# Minibinder variants against S-adenosylmethionine decarboxylase proenzyme

Target, S-adenosylmethionine decarboxylase proenzyme from the TACK group: MYSQIQVGRAVGRHVYGNLYECSESILSSPEYLKEIVIKAVEVARAKLCQVCAYSVEDYVAAIAIVMESHIAIHAWPKYGYATVDVYTCGNTDAEAAFDFIVEKLKPKRFTKYSVDRSNS

Starting binder: SELRRIYRADLARELAALERQRPQFASERFYLDHVAALHASQATHFLVTGGRGLAFTPDGDPNEAAVAEIVEDAAPDVRRALERLRRS

Computed backbone of the complex, before any changes:
């Protein structure tokens, strides 16, 4: 009998990508991006621990901290660029959360990569 | 500061690992997408996991000073990575 423990430590799904040609107005609102990451936590079925947003010059970030990982958006409104980073562990749906963020930011094109990772 | 020094060391390690994977990417554009994503995501990852909860005080409130320090340190690197994307 083999043990799931040699692979039973927490395994996270990391879904990430870059979004292009987003609307400047959508990306310019730290409050809206914060709302989006909060909702993305629910879509992932993760547990929200804390959320914050930060803005300086042509840069906006919204970060949701979930149990031992995160969901984050980094945006440059004048360029229409955003990066999306969804890292969730356990019985969560990181791909659904990534797709939800893409739907809300409405890029004309984006990249998406998905990998499984140990959380340590 | 010590926080920034540790963050920079962790970032350098991840970037070196990503650079070693460069030949596996389908194009320079895909590699540069990952570089930009890594610069952005590593700041958040450090605050949450590498910094053992430095994004929040022991009481669970946002640690705005720590978040600002790392995110502002990361922002120029992300901008440079995006600039390389524009040229590729």
């Amino acid at each position: 009998m083999y043990s799931q423990i040699q692979v039973g430590r927490a395994v996270g799904r990391h879904v990430y990508g870059n979004l292009y040609e987003c609307s400047e107005s959508i990306l310019s609102s730290p409050e809206y991006l914060k709302e989006i990451v909060i909702k993305a936590v629910e879509v992932a079925r993760a547990k929200l621990c804390q959320v914050c947003a930060y803005s300086v010059e042509d840069y906006v970030a919204a970060i949701a901290i979930v149990m031992e990982s995160h969901i984050a958006i980094h945006a440059w409104p004048k360029y229409g660029y955003a990066t999306v980073d969804v890292y969730t562990c356990g019985n969560t749906d990181a791909e659904a959360a990534f797709d939800f963020i893409v739907e809300k930011l409405k890029p004309k094109r984006f990249t998406k990569y998905s990998v499984d990772r140990s959380n340590s | 500061s010590e926080l920034r020094r540790i963050y920079r060391a962790d970032l350098a390690r991840e970037l070196a690992a990503l650079e070693r994977q460069r030949p596996q990417f389908a194009s320079e554009r895909f590699y540069l997408d990952h570089v930009a994503a890594l610069h952005a995501s590593q700041a958040t990852h450090f605050l949450v996991t590498g910094g053992r909860g430095l994004a929040f005080t022991p009481d669970g409130d946002p640690n705005e000073a720590a978040v600002a320090e790392i995110v502002e340190d990361a922002a120029p690197d992300v901008r440079r990575a995006l600039e390389r994307l524009r040229r590729s």

All structures and binding effects here are computed predictions, presumably reasonable guesses, rather than measurements.

## 1. R86V

What is the net effect on binding when the starting binder, the first parent, acquires R86V?

Prediction: No net effect. Binder R86, in helix 3, rests against target Y79, whereas valine finds no steady partner. That contact appears to contribute little, and the parent stays.

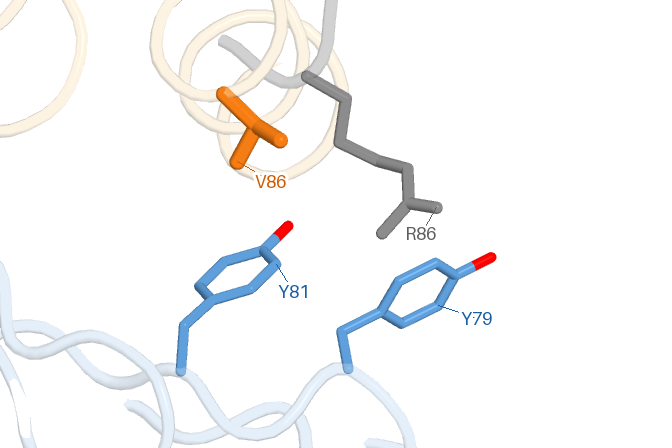
R86V is shown with the old side chain in gray, the new one in orange, and target Y79 and Y81 in blue. Here and below, any dashes link polar atoms that lie close in one sampled model; the discussion ignores those that don't recur across predictions.

## 2. T44V/V71L

What is the likely effect of T44V/V71L?

Prediction: Likely a large gain in binding. In helix 2, binder V44 keeps threonine's packing against target I63, H70 and A72 but loses its hydrogen bond to H74. In helix 3, binder L71 retains target Y54 and Y59 and also reaches I63.

The longer leucine may fill this hydrophobic patch better, although neither mutation is tested alone. This variant becomes the parent.

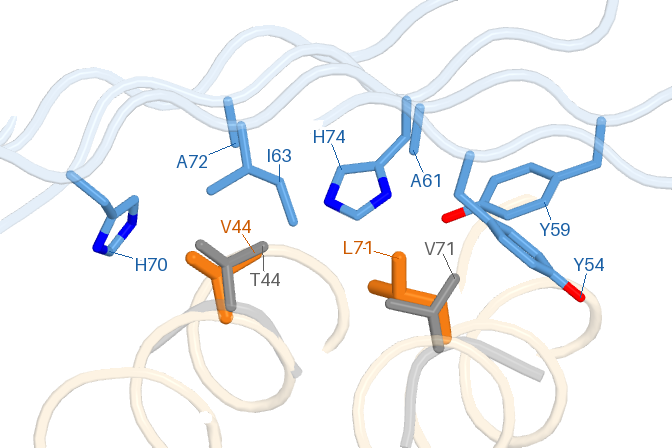
T44V/V71L is shown with target Y54, Y59, I63, H70, A72 and H74.

## 3. S41L/E72F/V78D

For binding to the target, is S41L/E72F/V78D an upgrade or a downgrade?

Prediction: A large downgrade, with no reliable bound arrangement. In the parent, S41 grazes target H14, H70 and D85, binder E72 hydrogen-bonds to target Y54, and binder V78 lies against target W76. Losing the hydrogen bond or burying a charge against tryptophan could each be costly. The parent is kept.

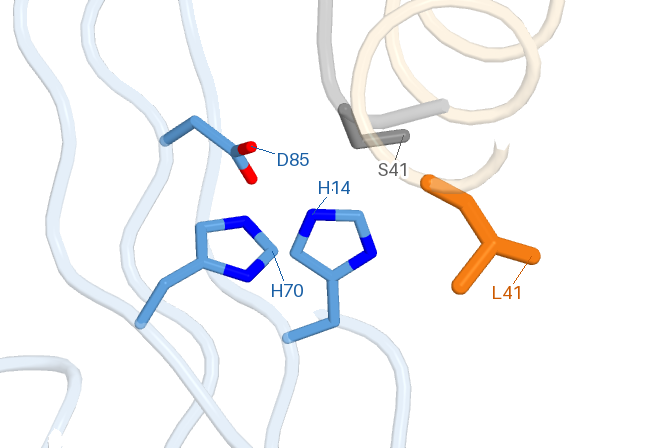
S41L is overlaid on the parent's pose near target H14, H70 and D85.

## 4. S41Y/A68M/L71I

Does S41Y/A68M/L71I make binding tighter, looser or the same?

Prediction: Much looser, and the variant cannot be placed with confidence. The parent's A68 and L71 both lean on target Y54, while binder S41 only brushes the target. Tyrosine and methionine may crowd the interface, and isoleucine may fit differently from leucine, but these effects cannot be separated. The parent stays.

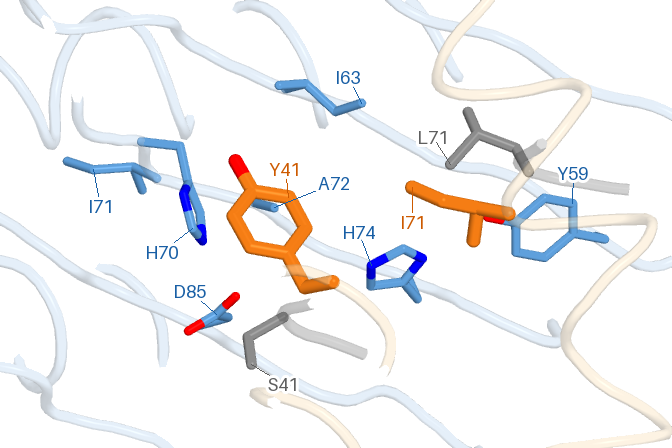
L71I and S41Y are overlaid on the parent's pose near target Y59, I63, H70, H74 and D85.

## 5. D61R/V67W

What net change in binding follows from D61R/V67W?

Prediction: A large net loss, with no dependable pose. Neither binder D61, in a loop, nor V67, in helix 3, touches the target steadily in the parent, so the contacts do not explain the result. The parent is retained.

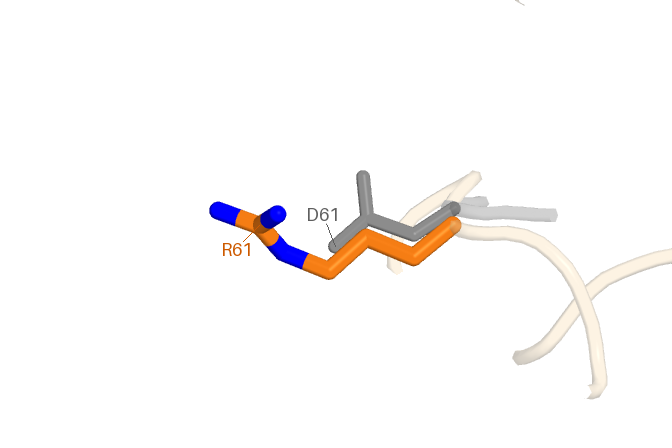
D61R is overlaid on the parent's pose, with no target residue close enough to draw.

## 6. F30E/V44T/R86E

How is F30E/V44T/R86E likely to affect binding?

Prediction: Likely a gain. Binder E30 settles against target Y113, which phenylalanine only skims. The restored binder T44 regains its hydrogen bond to target H74 without sacrificing packing. Binder E86 lies against target Y81 and hydrogen-bonds to it, as arginine does in this parent.

Polar side chains plausibly suit these rings, which offer both surface and hydrogen-bonding groups, but no single mutation can take the credit. All three carry forward.

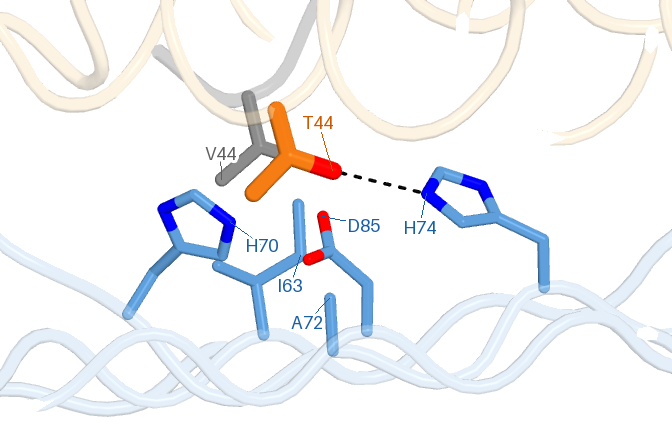
V44T is shown with target I63, H70, A72, H74 and D85.

## 7. H45K/L82T/E83V

Is H45K/L82T/E83V an upgrade or a downgrade for binding?

Prediction: Neither; a sideways move. Binder L82 contacts target N18, W76, Y81 and T83, of which threonine keeps only Y81. Binder positions 45 and 83 make little contact before or after. New hydrogen bonds from binder D33 to target N18 and T111 may offset the lost packing. The parent stays.

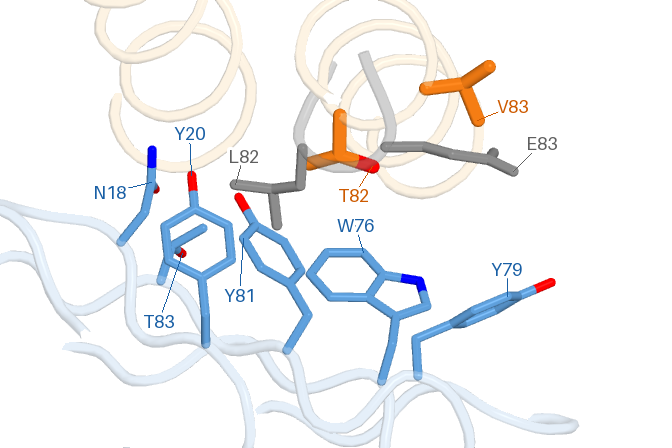
L82T and E83V are shown with target N18, Y20, W76, Y79, Y81 and T83.

## 8. T44K/V48D/E83W

What is the verdict on T44K/V48D/E83W: tighter, looser or the same?

Prediction: Much looser, with a shifted pose. Binder K44 lies against target Y54, I63 and H74, losing threonine's hydrogen bond and its packing with H70 and A72. Binder D48 gives up target I65 and H70 and merely grazes I63, while binder W83 finds no steady partner.

Charges at 44 and 48 probably suit this largely nonpolar patch poorly. None of the mutations is kept.

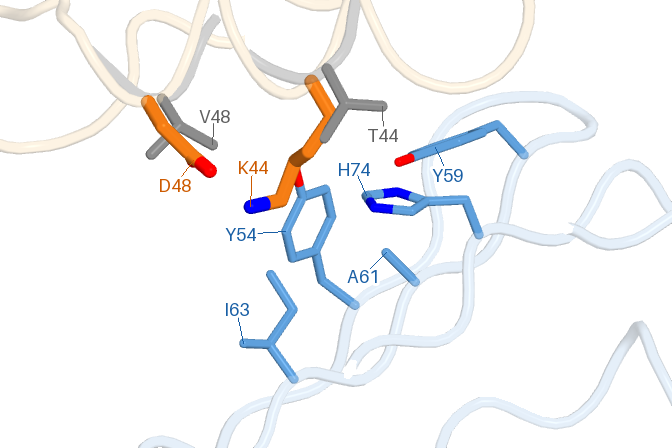
T44K and V48D are shown near target Y54, I63 and H74, with the parent overlaid on the new pose.

## 9. A37K/L54V

What is the net effect of A37K/L54V on binding?

Prediction: A net loss. Binder K37 keeps alanine's contact with target Y16 and adds a salt bridge to D85 and hydrogen bonds to T83 and the V84 backbone. Binder loop position 54 has no steady contact either way.

However, the pose shifts, and binder L71 loses target Y54 and I63. Accommodating lysine may cost more in packing than its polar bonds repay. The parent stays.

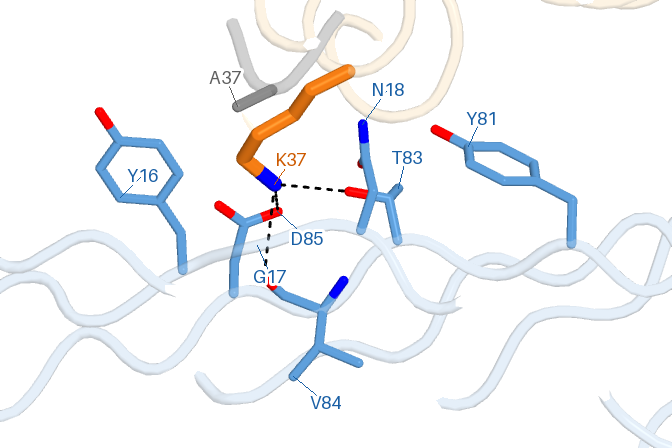
A37K is shown with target Y16, N18, T83, V84 and D85.

## 10. E86L

What is E86L likely to do?

Prediction: Likely weaken binding. Binder E86 both touches and hydrogen-bonds to target Y81. Leucine holds no steady contact, and the binder adopts a different pose. The polar link may help position helix 3 in this parent; the starting binder lacks it, which could explain its tolerance of valine. E86 is retained.

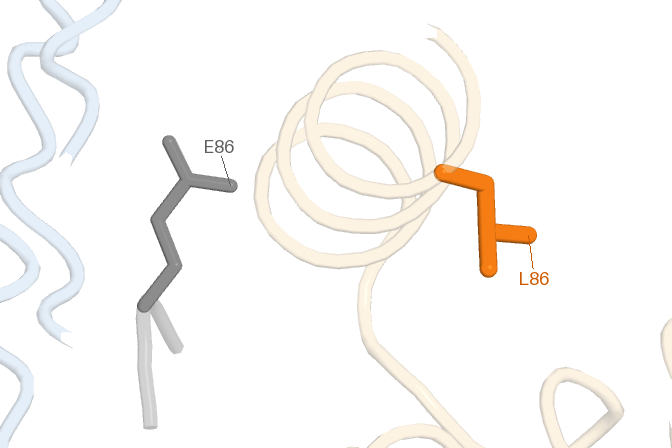
E86L is shown with the parent overlaid on the new pose and no target residue near enough to draw.

## 11. A75L

Does A75L upgrade or downgrade binding?

Prediction: A large downgrade. Binder A75, in helix 3, sits against target Y59. Leucine also reaches target W76, but the pose shifts: binder T44 loses target A72, and binder L82 loses target N18 and T83. The larger side chain seems to act as a wedge between closely fitted surfaces. Alanine stays.

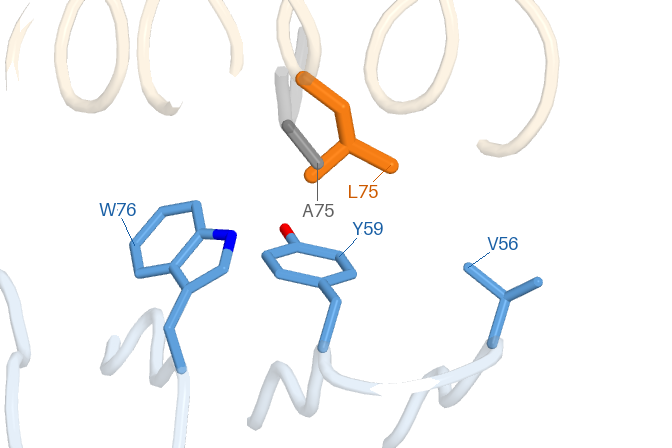
A75L is shown with target V56, Y59 and W76.

## 12. V67W

Is binding tighter, looser or the same with V67W?

Prediction: Tighter. Binder V67 touches target Y54 in this parent, whereas tryptophan spreads across C52, I63 and I65. Covering this hydrophobic surface apparently outweighs the lost contacts of binder F56 with target Q50 and binder L71 with target I63.

This variant becomes the parent. It also casts suspicion on D61R in variant 5, although the parents differ.

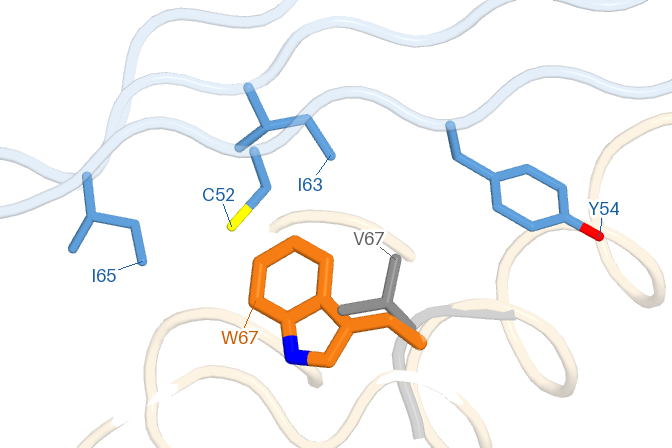
V67W is shown with target C52, Y54, I63 and I65.

## 13. A68G

On balance, how does A68G change binding?

Prediction: No net effect. Binder A68 rests on target Y54, which glycine only brushes. The methyl group seems dispensable, perhaps because neighboring binder residues also engage that ring. The parent keeps alanine.

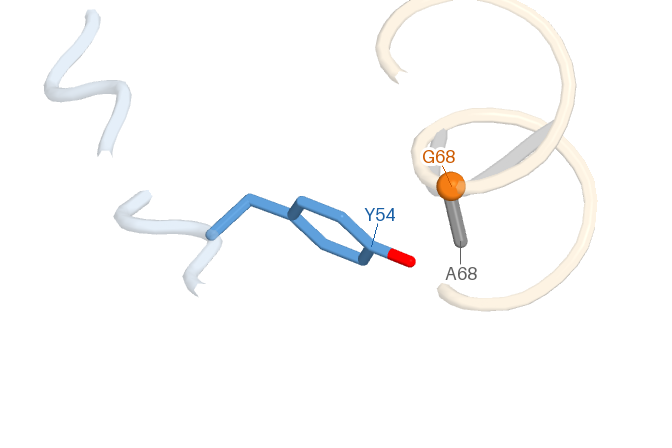
A68G is shown with target Y54.

## 14. E14R/L38P

What is the likely result of E14R/L38P?

Prediction: Likely a large loss in binding, with no trustworthy pose. Neither binder E14, in helix 1, nor L38, in helix 2, has a steady target contact to lose. Proline lacks the backbone NH used in helical hydrogen bonding and may distort helix 2, though its effect is not isolated. The parent stays.

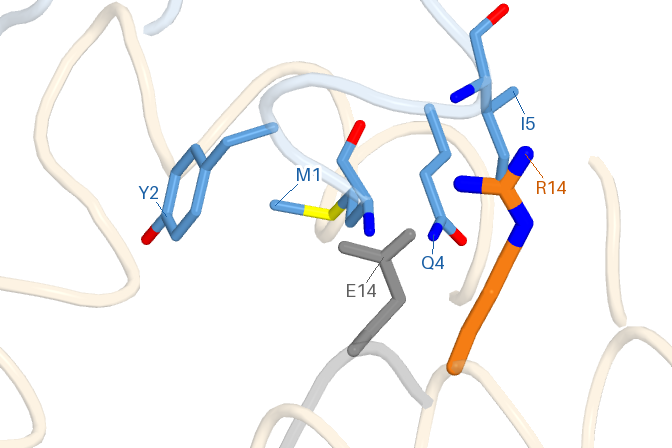
E14R is overlaid on the parent's pose near target M1, Y2, Q4 and I5.

## 15. A75K

For binding, is A75K a step up or down?

Prediction: A large step down. Binder A75 now nestles against target Y59 and W76, and lysine keeps only W76. The pose shifts, separating binder A37 from target Y16 and binder T44 from target H70 and A72. Together with A75L, this suggests too little room for a long side chain, charged or not. Alanine is retained.

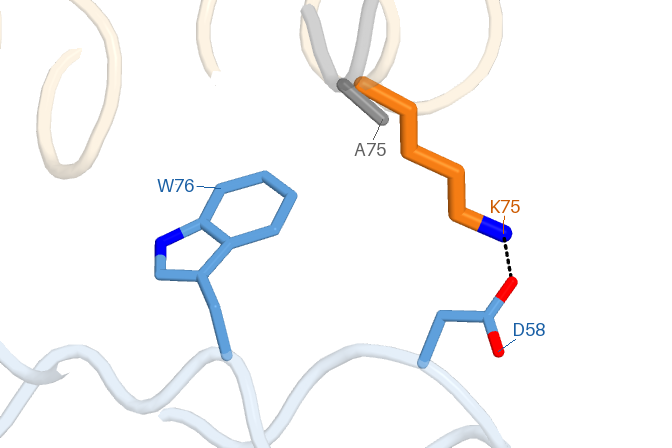
A75K is shown near target D58 and W76, with the parent overlaid on the new pose.

## 16. A36T/F56G

Does A36T/F56G leave binding tighter, looser or unchanged?

Prediction: Much looser. Binder position 36 grazes target N18 with either side chain. In the binder's loop, glycine removes the packing of F56 against target I65, and contacts elsewhere with target S69, W76 and Y81 are lost too. Losing the ring and making the loop more flexible is a plausible cause, but A36T may contribute. The parent stays.

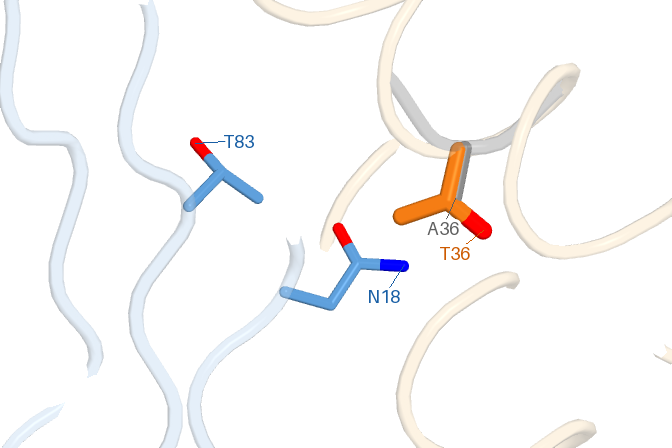
A36T is shown with target N18 and T83.

## 17. A40P/D61R/E86R

What is the net effect on binding of A40P/D61R/E86R?

Prediction: A large net loss, with no convincing placement on the target. In the parent, A40 fits against target H74 and T83, binder D61 skims target Q50, and binder E86 engages target Y20 and Y81. Proline may disrupt helix 2 where it meets the target, but either arginine could share the blame. The parent is kept.

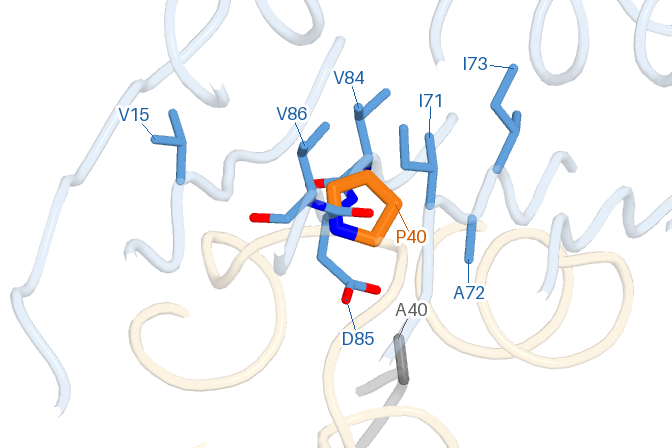
A40P is overlaid on the parent's pose near target V15, A72, I73, V84 and D85.

## The best design and what this target favors

Variant 12 ranks best, with far better predicted binding than the start and a confidently modelled interface. It carries F30E/V67W/V71L/R86E, with position 44 back at threonine.

Final binder: SELRRIYRADLARELAALERQRPQFASEREYLDHVAALHASQATHFLVTGGRGLAFTPDGDPNEAAWAEILEDAAPDVRRALERLERS

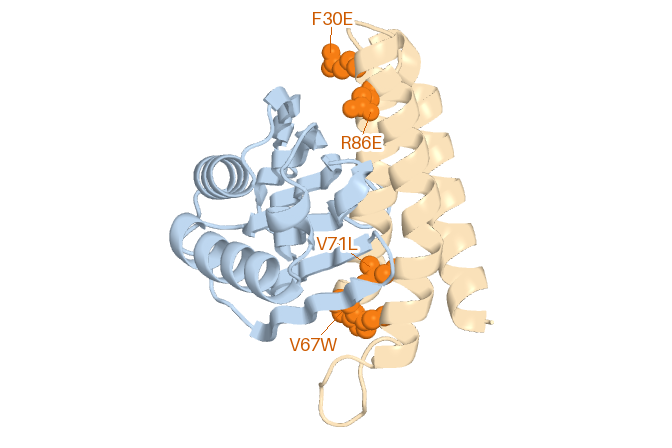
The final complex is shown with the target in pale blue, the binder in pale orange, and side chains that differ from the start as orange spheres.

The predictions favor helices 2 and 3 lying closely against the target's strands. On helix 2, that means polar E30, D33 and H34 around target Y113, and small A37 and A40 facing target Y16, H74 and T83. Compact, uncharged residues suit binder 44 and 48, near target I63 and I65. Both threonine and valine at 44 appear in improved variants.

On helix 3, they favor large hydrophobic W67 and L71 across target C52, Y54, Y59, I63 and I65, supported by the binder's aromatic loop residue F56. Binder 75 does best small. Nonpolar V78 and L82 on the binder cover target W76, and binder E86 supplies a hydrogen bond to target Y81.

The predictions argue against long side chains at binder 75 and leucine at 86. Less certainly, since these mutations come in combinations, they disfavor proline in helix 2, bulk at 41, glycine at 56, arginine at 61, and charges at 37, 44, 48 or 78.